# Tuning an antibody against a recombinase domain

The target was a resolvase/invertase-type recombinase catalytic domain-containing protein from Dactylosporangium, possibly just one domain of it. The binder was an antibody Fv.

Target sequence: MDANLPPLRAVIYLRQMTHVAECAAHADRHGYDTVDTVHDPDGVLLQELLNRAMLGELDVIVTWDYAGLPHNTVPRVELVEQSR

Starting Fv: VH: QVQLLESGGKLVKPGGSLRLSCAASGFSFRSKAMIWIRQAPGKGLEWISYINKDSSTIIYADSLMGRFTISRDNAKNSLYLQMNSLRTEDTAVYYCARVLVTIKTRDETVDIVDHWGQGTLVTVSS VL: DIVMTQSPLSLPVTPGEPASISCRSSQSLLNSAGLNALEWYLQKPGQSPQLLIYLASNRDSGVPDRFSGSGSGTDFTLKISRVEAEDAGVYYCMQTFQKPHTFGGGTKVEIK

The site comprised a helical face (Val20 to Asp28), a strand (Asp36 to His39) and neighbouring loops. Antibody residues are prefixed H: (heavy) or L: (light), target residues are unprefixed, and numbering is sequential along each chain.

All structures and binding effects here were computed, not observed. Each variant was made from, and compared with, the template, meaning the best design so far.

## 1. H:Ser31→Lys

H:Ser31, in CDR-H1, rested against Asp33. With lysine, the predicted hold on the target was weaker, and the template stayed. No reliable pose emerged, but a long side chain may fit poorly here, even with a complementary charge.

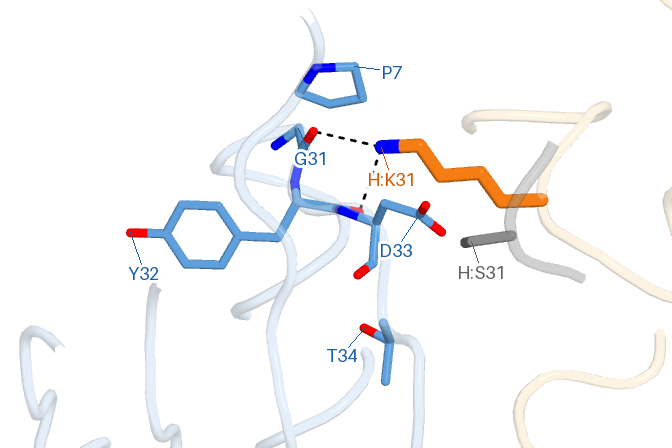
H:Ser31→Lys near Asp33 and Thr34, with the old side chain gray, the new one orange and target residues blue. Each close-up shows one of several predicted models, with close polar atoms joined by dashes; the text follows the consensus of the predictions, so the two can differ.

## 2. H:Val101→Met/H:Ile112→Phe/L:Ala33→Ser

In CDR-H3, H:Val101 lay against Val20 and Thr37, and H:Ile112 grazed Val20. L:Ala33, in CDR-L1, grazed His39. Modelled binding held steady, so the template stayed. Methionine kept valine's partners, phenylalanine met Val20 and Ala21, and serine hydrogen-bonded to His39 and touched Pro41. The contacts did not explain the lack of gain.

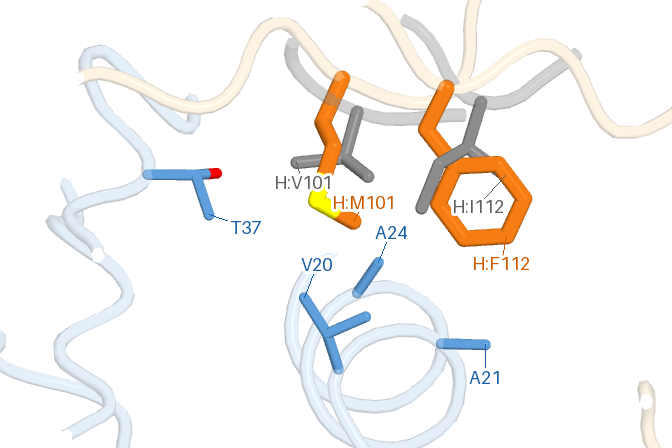
H:Val101→Met/H:Ile112→Phe beside Val20, Ala21 and Thr37.

## 3. H:Lys53→Arg/H:Leu100→Ile

H:Lys53, in CDR-H2, skimmed Asp33, Thr34 and Val35, while H:Leu100, in CDR-H3, covered Ala21 and Ala24. Binding was predicted to be neither stronger nor weaker, and neither substitution was kept. Arginine formed a salt bridge with Asp33 but isoleucine lost Ala21, so a gain and a loss may have cancelled.

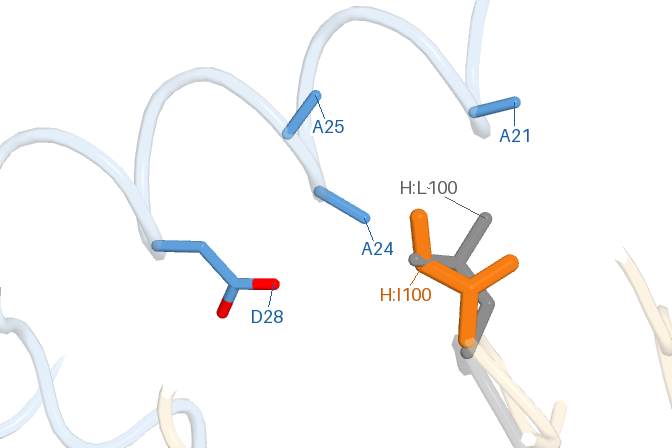
H:Leu100→Ile beside Ala21 and Ala24.

## 4. H:Lys32→Tyr

H:Lys32, in CDR-H1, formed a salt bridge with Asp28. Tyrosine left predicted binding about the same and was not adopted. It lay against Asp28 and hydrogen-bonded to it, perhaps compensating for the missing charge.

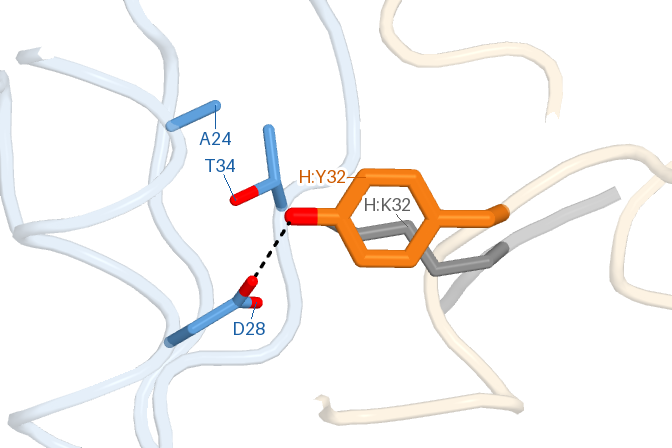
H:Lys32→Tyr near Asp28.

## 5. H:Ser31→Ala

This substitution removed the hydroxyl from the serine beside Asp33. The interface was predicted to match the template's, so serine stayed. Alanine only brushed Asp33 and Thr34, while H:Arg30 gained a salt bridge to Asp33. Smallness seemed to matter more than the hydroxyl.

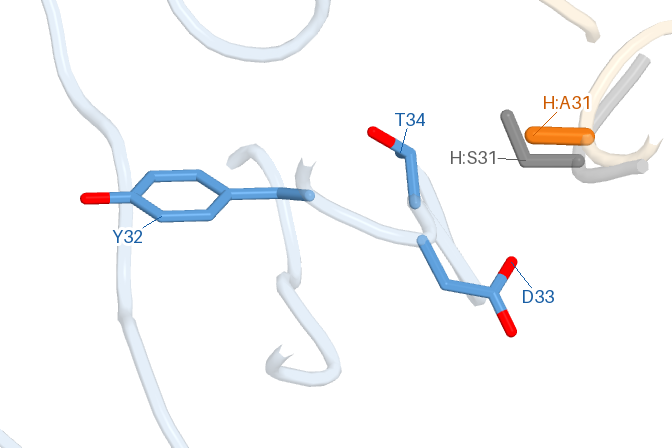
H:Ser31→Ala near Asp33 and Thr34.

## 6. L:Leu35→Phe

L:Leu35, in CDR-L1, sat against Met17 and His39. In the phenylalanine variant, the computed hold was essentially unchanged, and leucine remained. The ring kept both partners, suggesting that either nonpolar side chain could cover this patch.

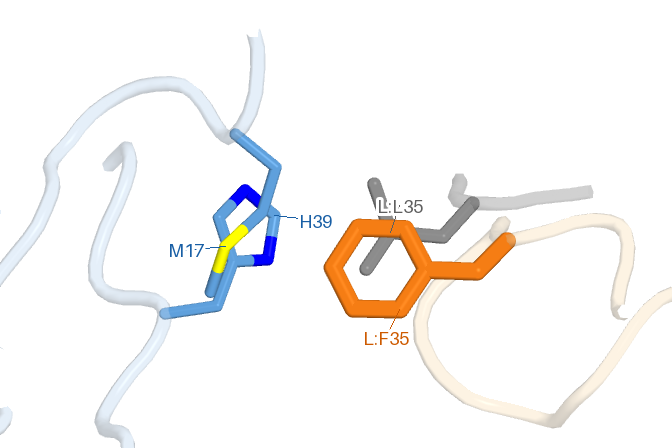
L:Leu35→Phe beside Met17 and His39.

## 7. H:Ser28→Ile/H:Arg30→Ser

In CDR-H1, H:Ser28 skimmed Asp28, Tyr32 and Asp33, and H:Arg30 leaned on Pro7. Binding stayed level in the model, so the pair was dropped. Isoleucine reached Gly31, while the new serine made no lasting contact, possibly an even trade.

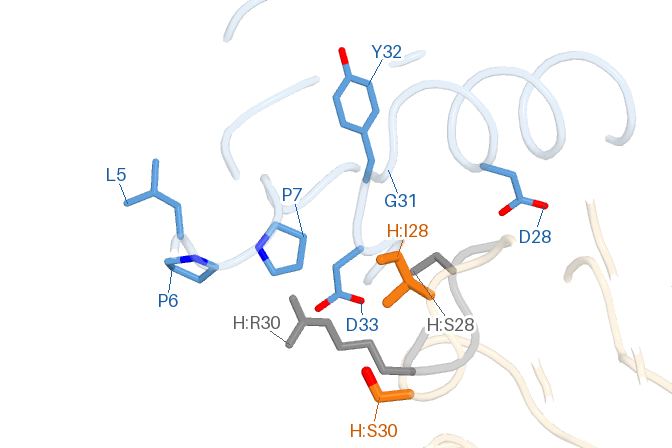
H:Ser28→Ile/H:Arg30→Ser near Pro7, Gly31 and Asp33.

## 8. H:Thr102→Asn/H:Ile112→Thr/L:Tyr54→Ser

H:Thr102, in CDR-H3, grazed Thr37, and H:Ile112 grazed Val20. The framework residue L:Tyr54 hydrogen-bonded to the Thr18 backbone and covered Val20 and Ala21. Little change in binding was predicted, and the template stood.

Asparagine still grazed Thr37, but the other two positions lost contact. New salt bridges, from H:Lys104 to Asp36 and H:Arg106 to Asp42, may have made up the difference.

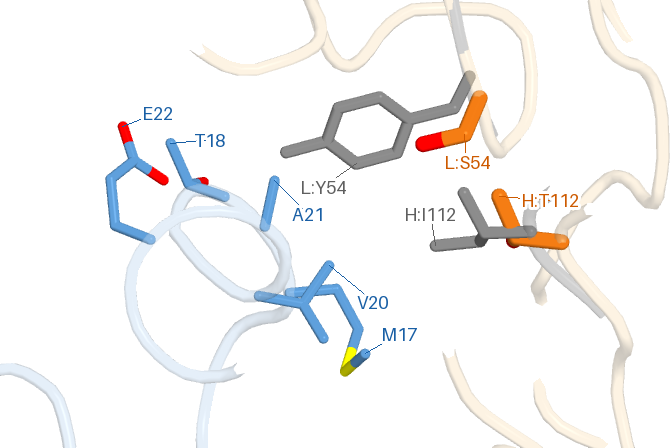
L:Tyr54→Ser/H:Ile112→Thr near Thr18, Val20 and Ala21.

## 9. H:Lys53→Arg

The lysine skimming Asp33, Thr34 and Val35 was now replaced alone. This helped predicted binding, and the variant became the template.

Arginine formed a salt bridge with Asp33 and lay against Val35, its long reach and broad guanidinium group probably suiting that acidic loop. H:Lys104 and H:Arg106 also bridged to Asp36 and Asp42. In hindsight, H:Leu100→Ile had probably masked the benefit in variant 3.

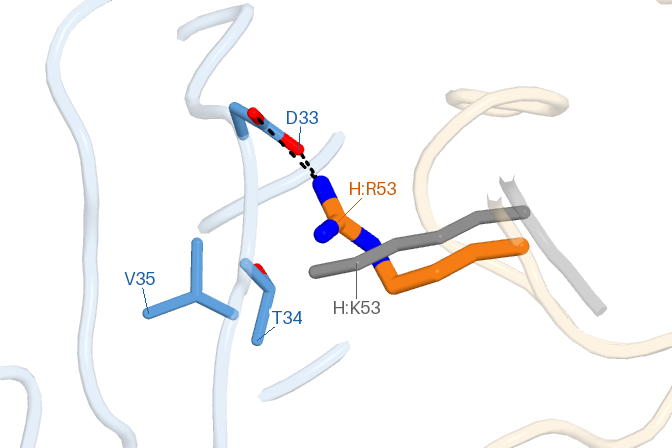
H:Lys53→Arg beside Asp33, Thr34 and Val35.

## 10. H:Arg98→His/H:Ile103→Val/L:Leu35→Glu

In CDR-H3, H:Arg98 paired with Asp28, and H:Ile103 shared Met17 and His39 with L:Leu35. The modelled interface was worse than the template's and was rejected. Histidine lost the salt bridge, valine kept both partners, and glutamate hydrogen-bonded to His39 but left Met17. Either loss could have been responsible.

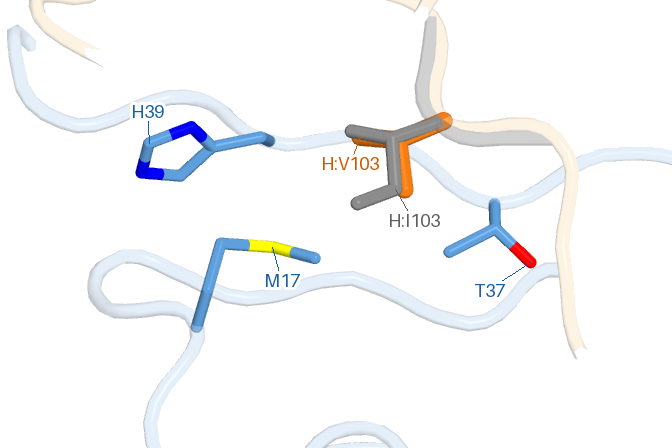
H:Ile103→Val beside Met17 and His39.

## 11. H:Ser31→Arg/L:Leu35→Gly/L:Leu55→Lys

H:Ser31 now touched Thr34, L:Leu35 covered Met17 and His39, and L:Leu55, in CDR-L2, brushed Met17. The predicted hold was far weaker, and the variant was discarded. No dependable pose was found. Crowding at H:31 and lost nonpolar cover over Met17 were plausible but inseparable causes.

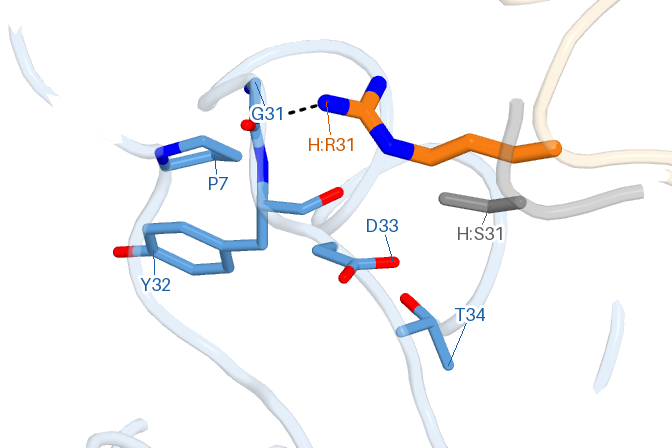
H:Ser31→Arg near Asp33 and Thr34.

## 12. H:Arg30→Ile/H:Ser31→Asn/H:Lys104→Ser

H:Arg30 skimmed Pro7 and Asp33, and H:Ser31 touched Thr34. H:Lys104, in CDR-H3, bridged to Asp36 and made backbone-to-backbone hydrogen bonds with Thr37 and His39. Modelled binding dropped sharply, so the template stayed.

Isoleucine made no lasting contact, while asparagine met Asp33 and bonded to the Tyr32 backbone. Serine kept the backbone bonds but offered Asp36 only a hydrogen bond, and the H:Arg106–Asp42 bridge vanished. Lost charge pairing may have contributed, as may bulk at H:31.

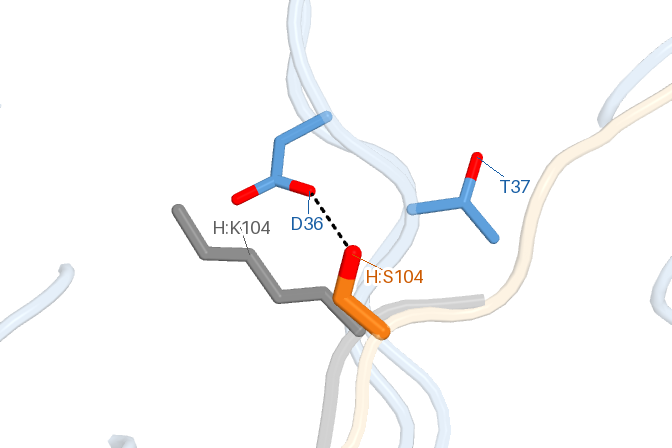
H:Lys104→Ser beside Asp36 and Thr37.

## 13. H:Ile112→Val/L:Ala33→Ser

H:Ile112 grazed Val20, and L:Ala33 grazed His39 and Pro41. Binding was predicted to get stronger, and both substitutions entered the template.

Valine made no lasting contact, whereas serine hydrogen-bonded to His39 and nestled against it and Pro41. That hydroxyl was a plausible contributor, but it had brought no net gain among the substitutions of variant 2. The improvement also came despite losing the H:Arg98 and H:Arg106 salt bridges and a bond from H:Thr105 to His39.

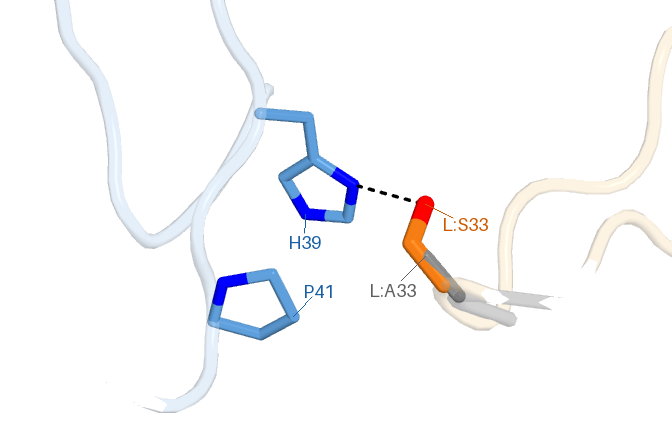
L:Ala33→Ser beside His39 and Pro41.

## 14. H:Lys32→Leu/H:Ile103→Thr/L:Leu35→Ile

H:Lys32 paired with Asp28, while H:Ile103 and L:Leu35 both covered Met17 and His39. These substitutions badly hurt predicted binding and were dropped. With no trustworthy pose, the cause was uncertain, though leucine could not bond to Asp28 and threonine offered less nonpolar surface.

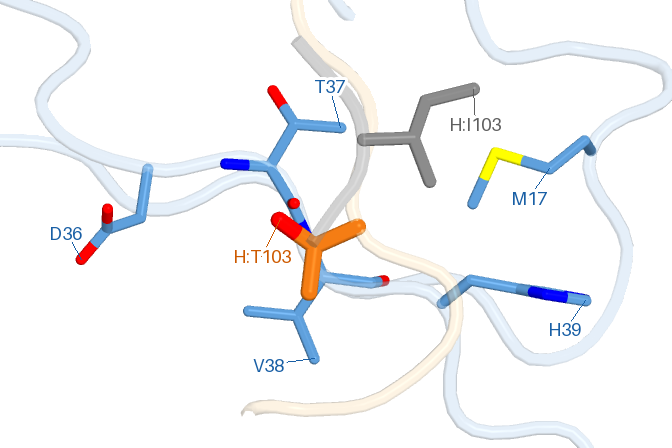
H:Ile103→Thr near Met17 and His39, with the variant laid onto the earlier design's pose.

## 15. H:Phe27→Glu/L:Leu35→Tyr

H:Phe27, in CDR-H1, brushed Asp28, and L:Leu35 covered Met17 and His39. The computed interface was far worse than the template's, which stayed.

Glutamate put a negative charge near Asp28. Tyrosine kept leucine's partners and bonded to the Met17 backbone, but H:Ile103 and L:Ser33 lost His39. Repulsion or this disturbance may have outweighed the two salt bridges that returned elsewhere.

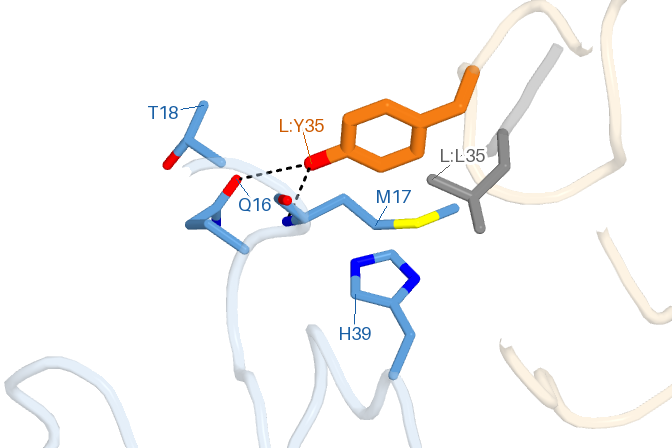
L:Leu35→Tyr beside Met17 and His39.

## 16. L:His101→Tyr

L:His101, in CDR-L3, had no lasting target contact. With tyrosine, the predicted hold was about the same, so the template stayed. Tyrosine did not engage the target either, although the H:Arg98–Asp28 bridge reappeared.

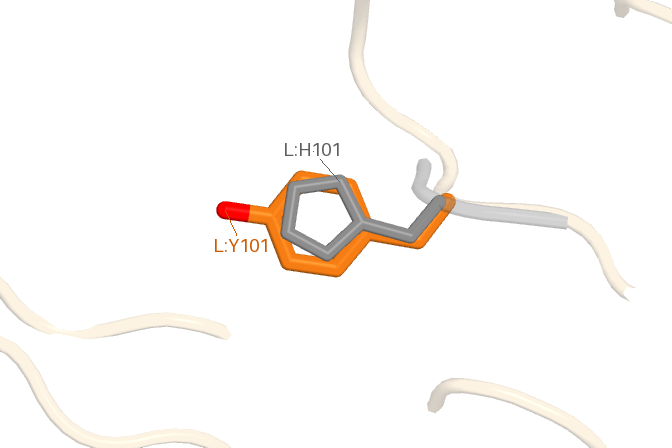
L:His101→Tyr, with no target residue close enough to draw.

## 17. L:Leu35→His

Here the leucine covering Met17 and His39 was replaced alone. Binding fell steeply in the model, and leucine was retained. Histidine kept both partners and even hydrogen-bonded to His39, so the contacts did not explain the fall. Since phenylalanine had been tolerated, the cost may have come from burying a polar ring.

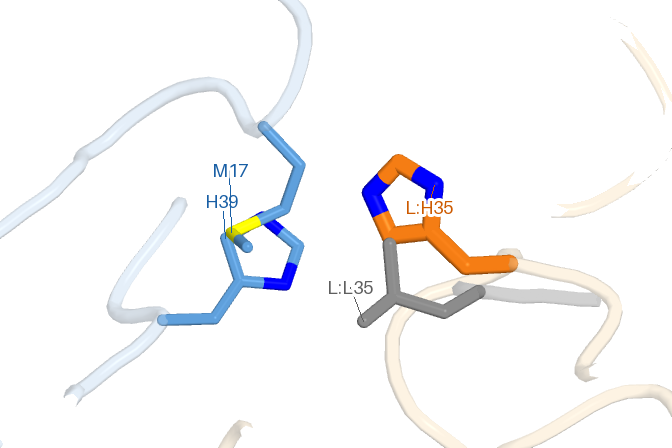
L:Leu35→His beside Met17 and His39.

## 18. H:Ser28→Val/H:Glu108→Asp/L:His101→Tyr

H:Ser28 skimmed Asp28 and Tyr32, while H:Glu108, in CDR-H3, and L:His101 had no lasting target contacts. Binding was predicted to strengthen, and all three substitutions were kept.

Valine lay against Asp28 and Gly31 and hydrogen-bonded to Asp28 through its backbone. H:Arg98 regained Asp28, and L:Tyr54 regained Val20 and Ala21. As the only new side chain touching the target, valine was a plausible contributor, but it was never tested alone.

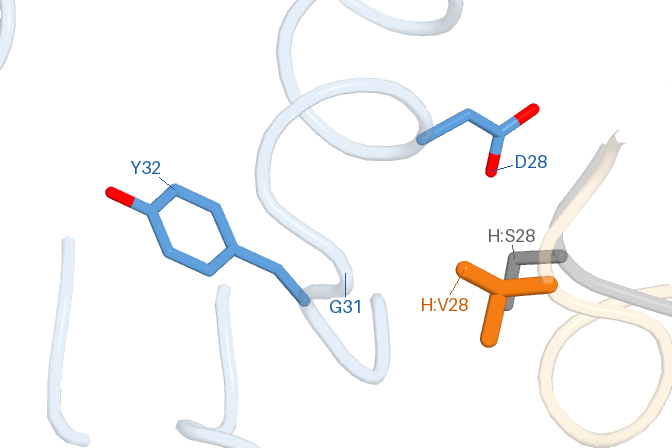
H:Ser28→Val beside Asp28, Gly31 and Tyr32.

## What this target wants from a binder

Variant 18 was the best design, with a confidently modelled interface and far better predicted binding than the start. It carried H:Ser28→Val/H:Lys53→Arg/H:Glu108→Asp/H:Ile112→Val/L:Ala33→Ser/L:His101→Tyr.

Final Fv: VH: QVQLLESGGKLVKPGGSLRLSCAASGFVFRSKAMIWIRQAPGKGLEWISYINRDSSTIIYADSLMGRFTISRDNAKNSLYLQMNSLRTEDTAVYYCARVLVTIKTRDDTVDVVDHWGQGTLVTVSS VL: DIVMTQSPLSLPVTPGEPASISCRSSQSLLNSSGLNALEWYLQKPGQSPQLLIYLASNRDSGVPDRFSGSGSGTDFTLKISRVEAEDAGVYYCMQTFQKPYTFGGGTKVEIK

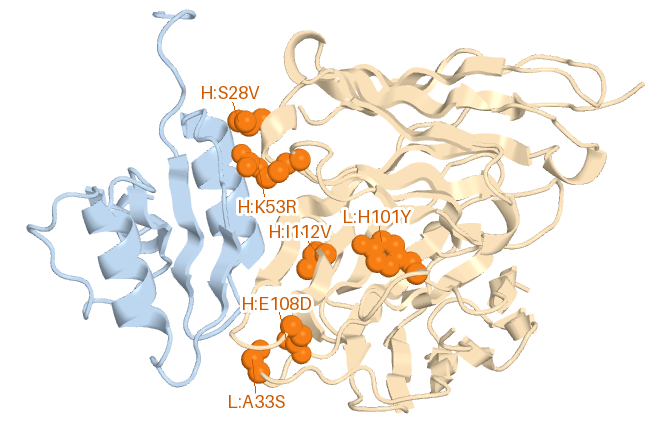
The final complex, with the target pale blue, the binder pale orange and side chains that differ from the start as orange spheres.

The predictions favored positive charge facing the target's aspartates: H:Lys32 and H:Arg98 at Asp28, H:Arg30 and H:Arg53 at Asp33, and H:Lys104 at Asp36, with its backbone paired to the strand. H:Arg53 was the only improvement shown in isolation, and tyrosine could stand in at H:32.

They also favored nonpolar cover, with H:Leu100 and H:Val101 on the helical face, and H:Ile103 and leucine or phenylalanine at L:35 over Met17 and His39. H:Val28 near Gly31 and L:Ser33 bonding to His39 appeared helpful, though only in combinations.

The clearest things to avoid were lysine at H:31, where small serine or alanine fitted, and histidine at L:35. Combined variants added weaker warnings against other large residues at H:31, other polar residues at L:35, negative charge near Asp28 and lost salt bridges. An extra hydrogen bond did not by itself ensure better predicted binding.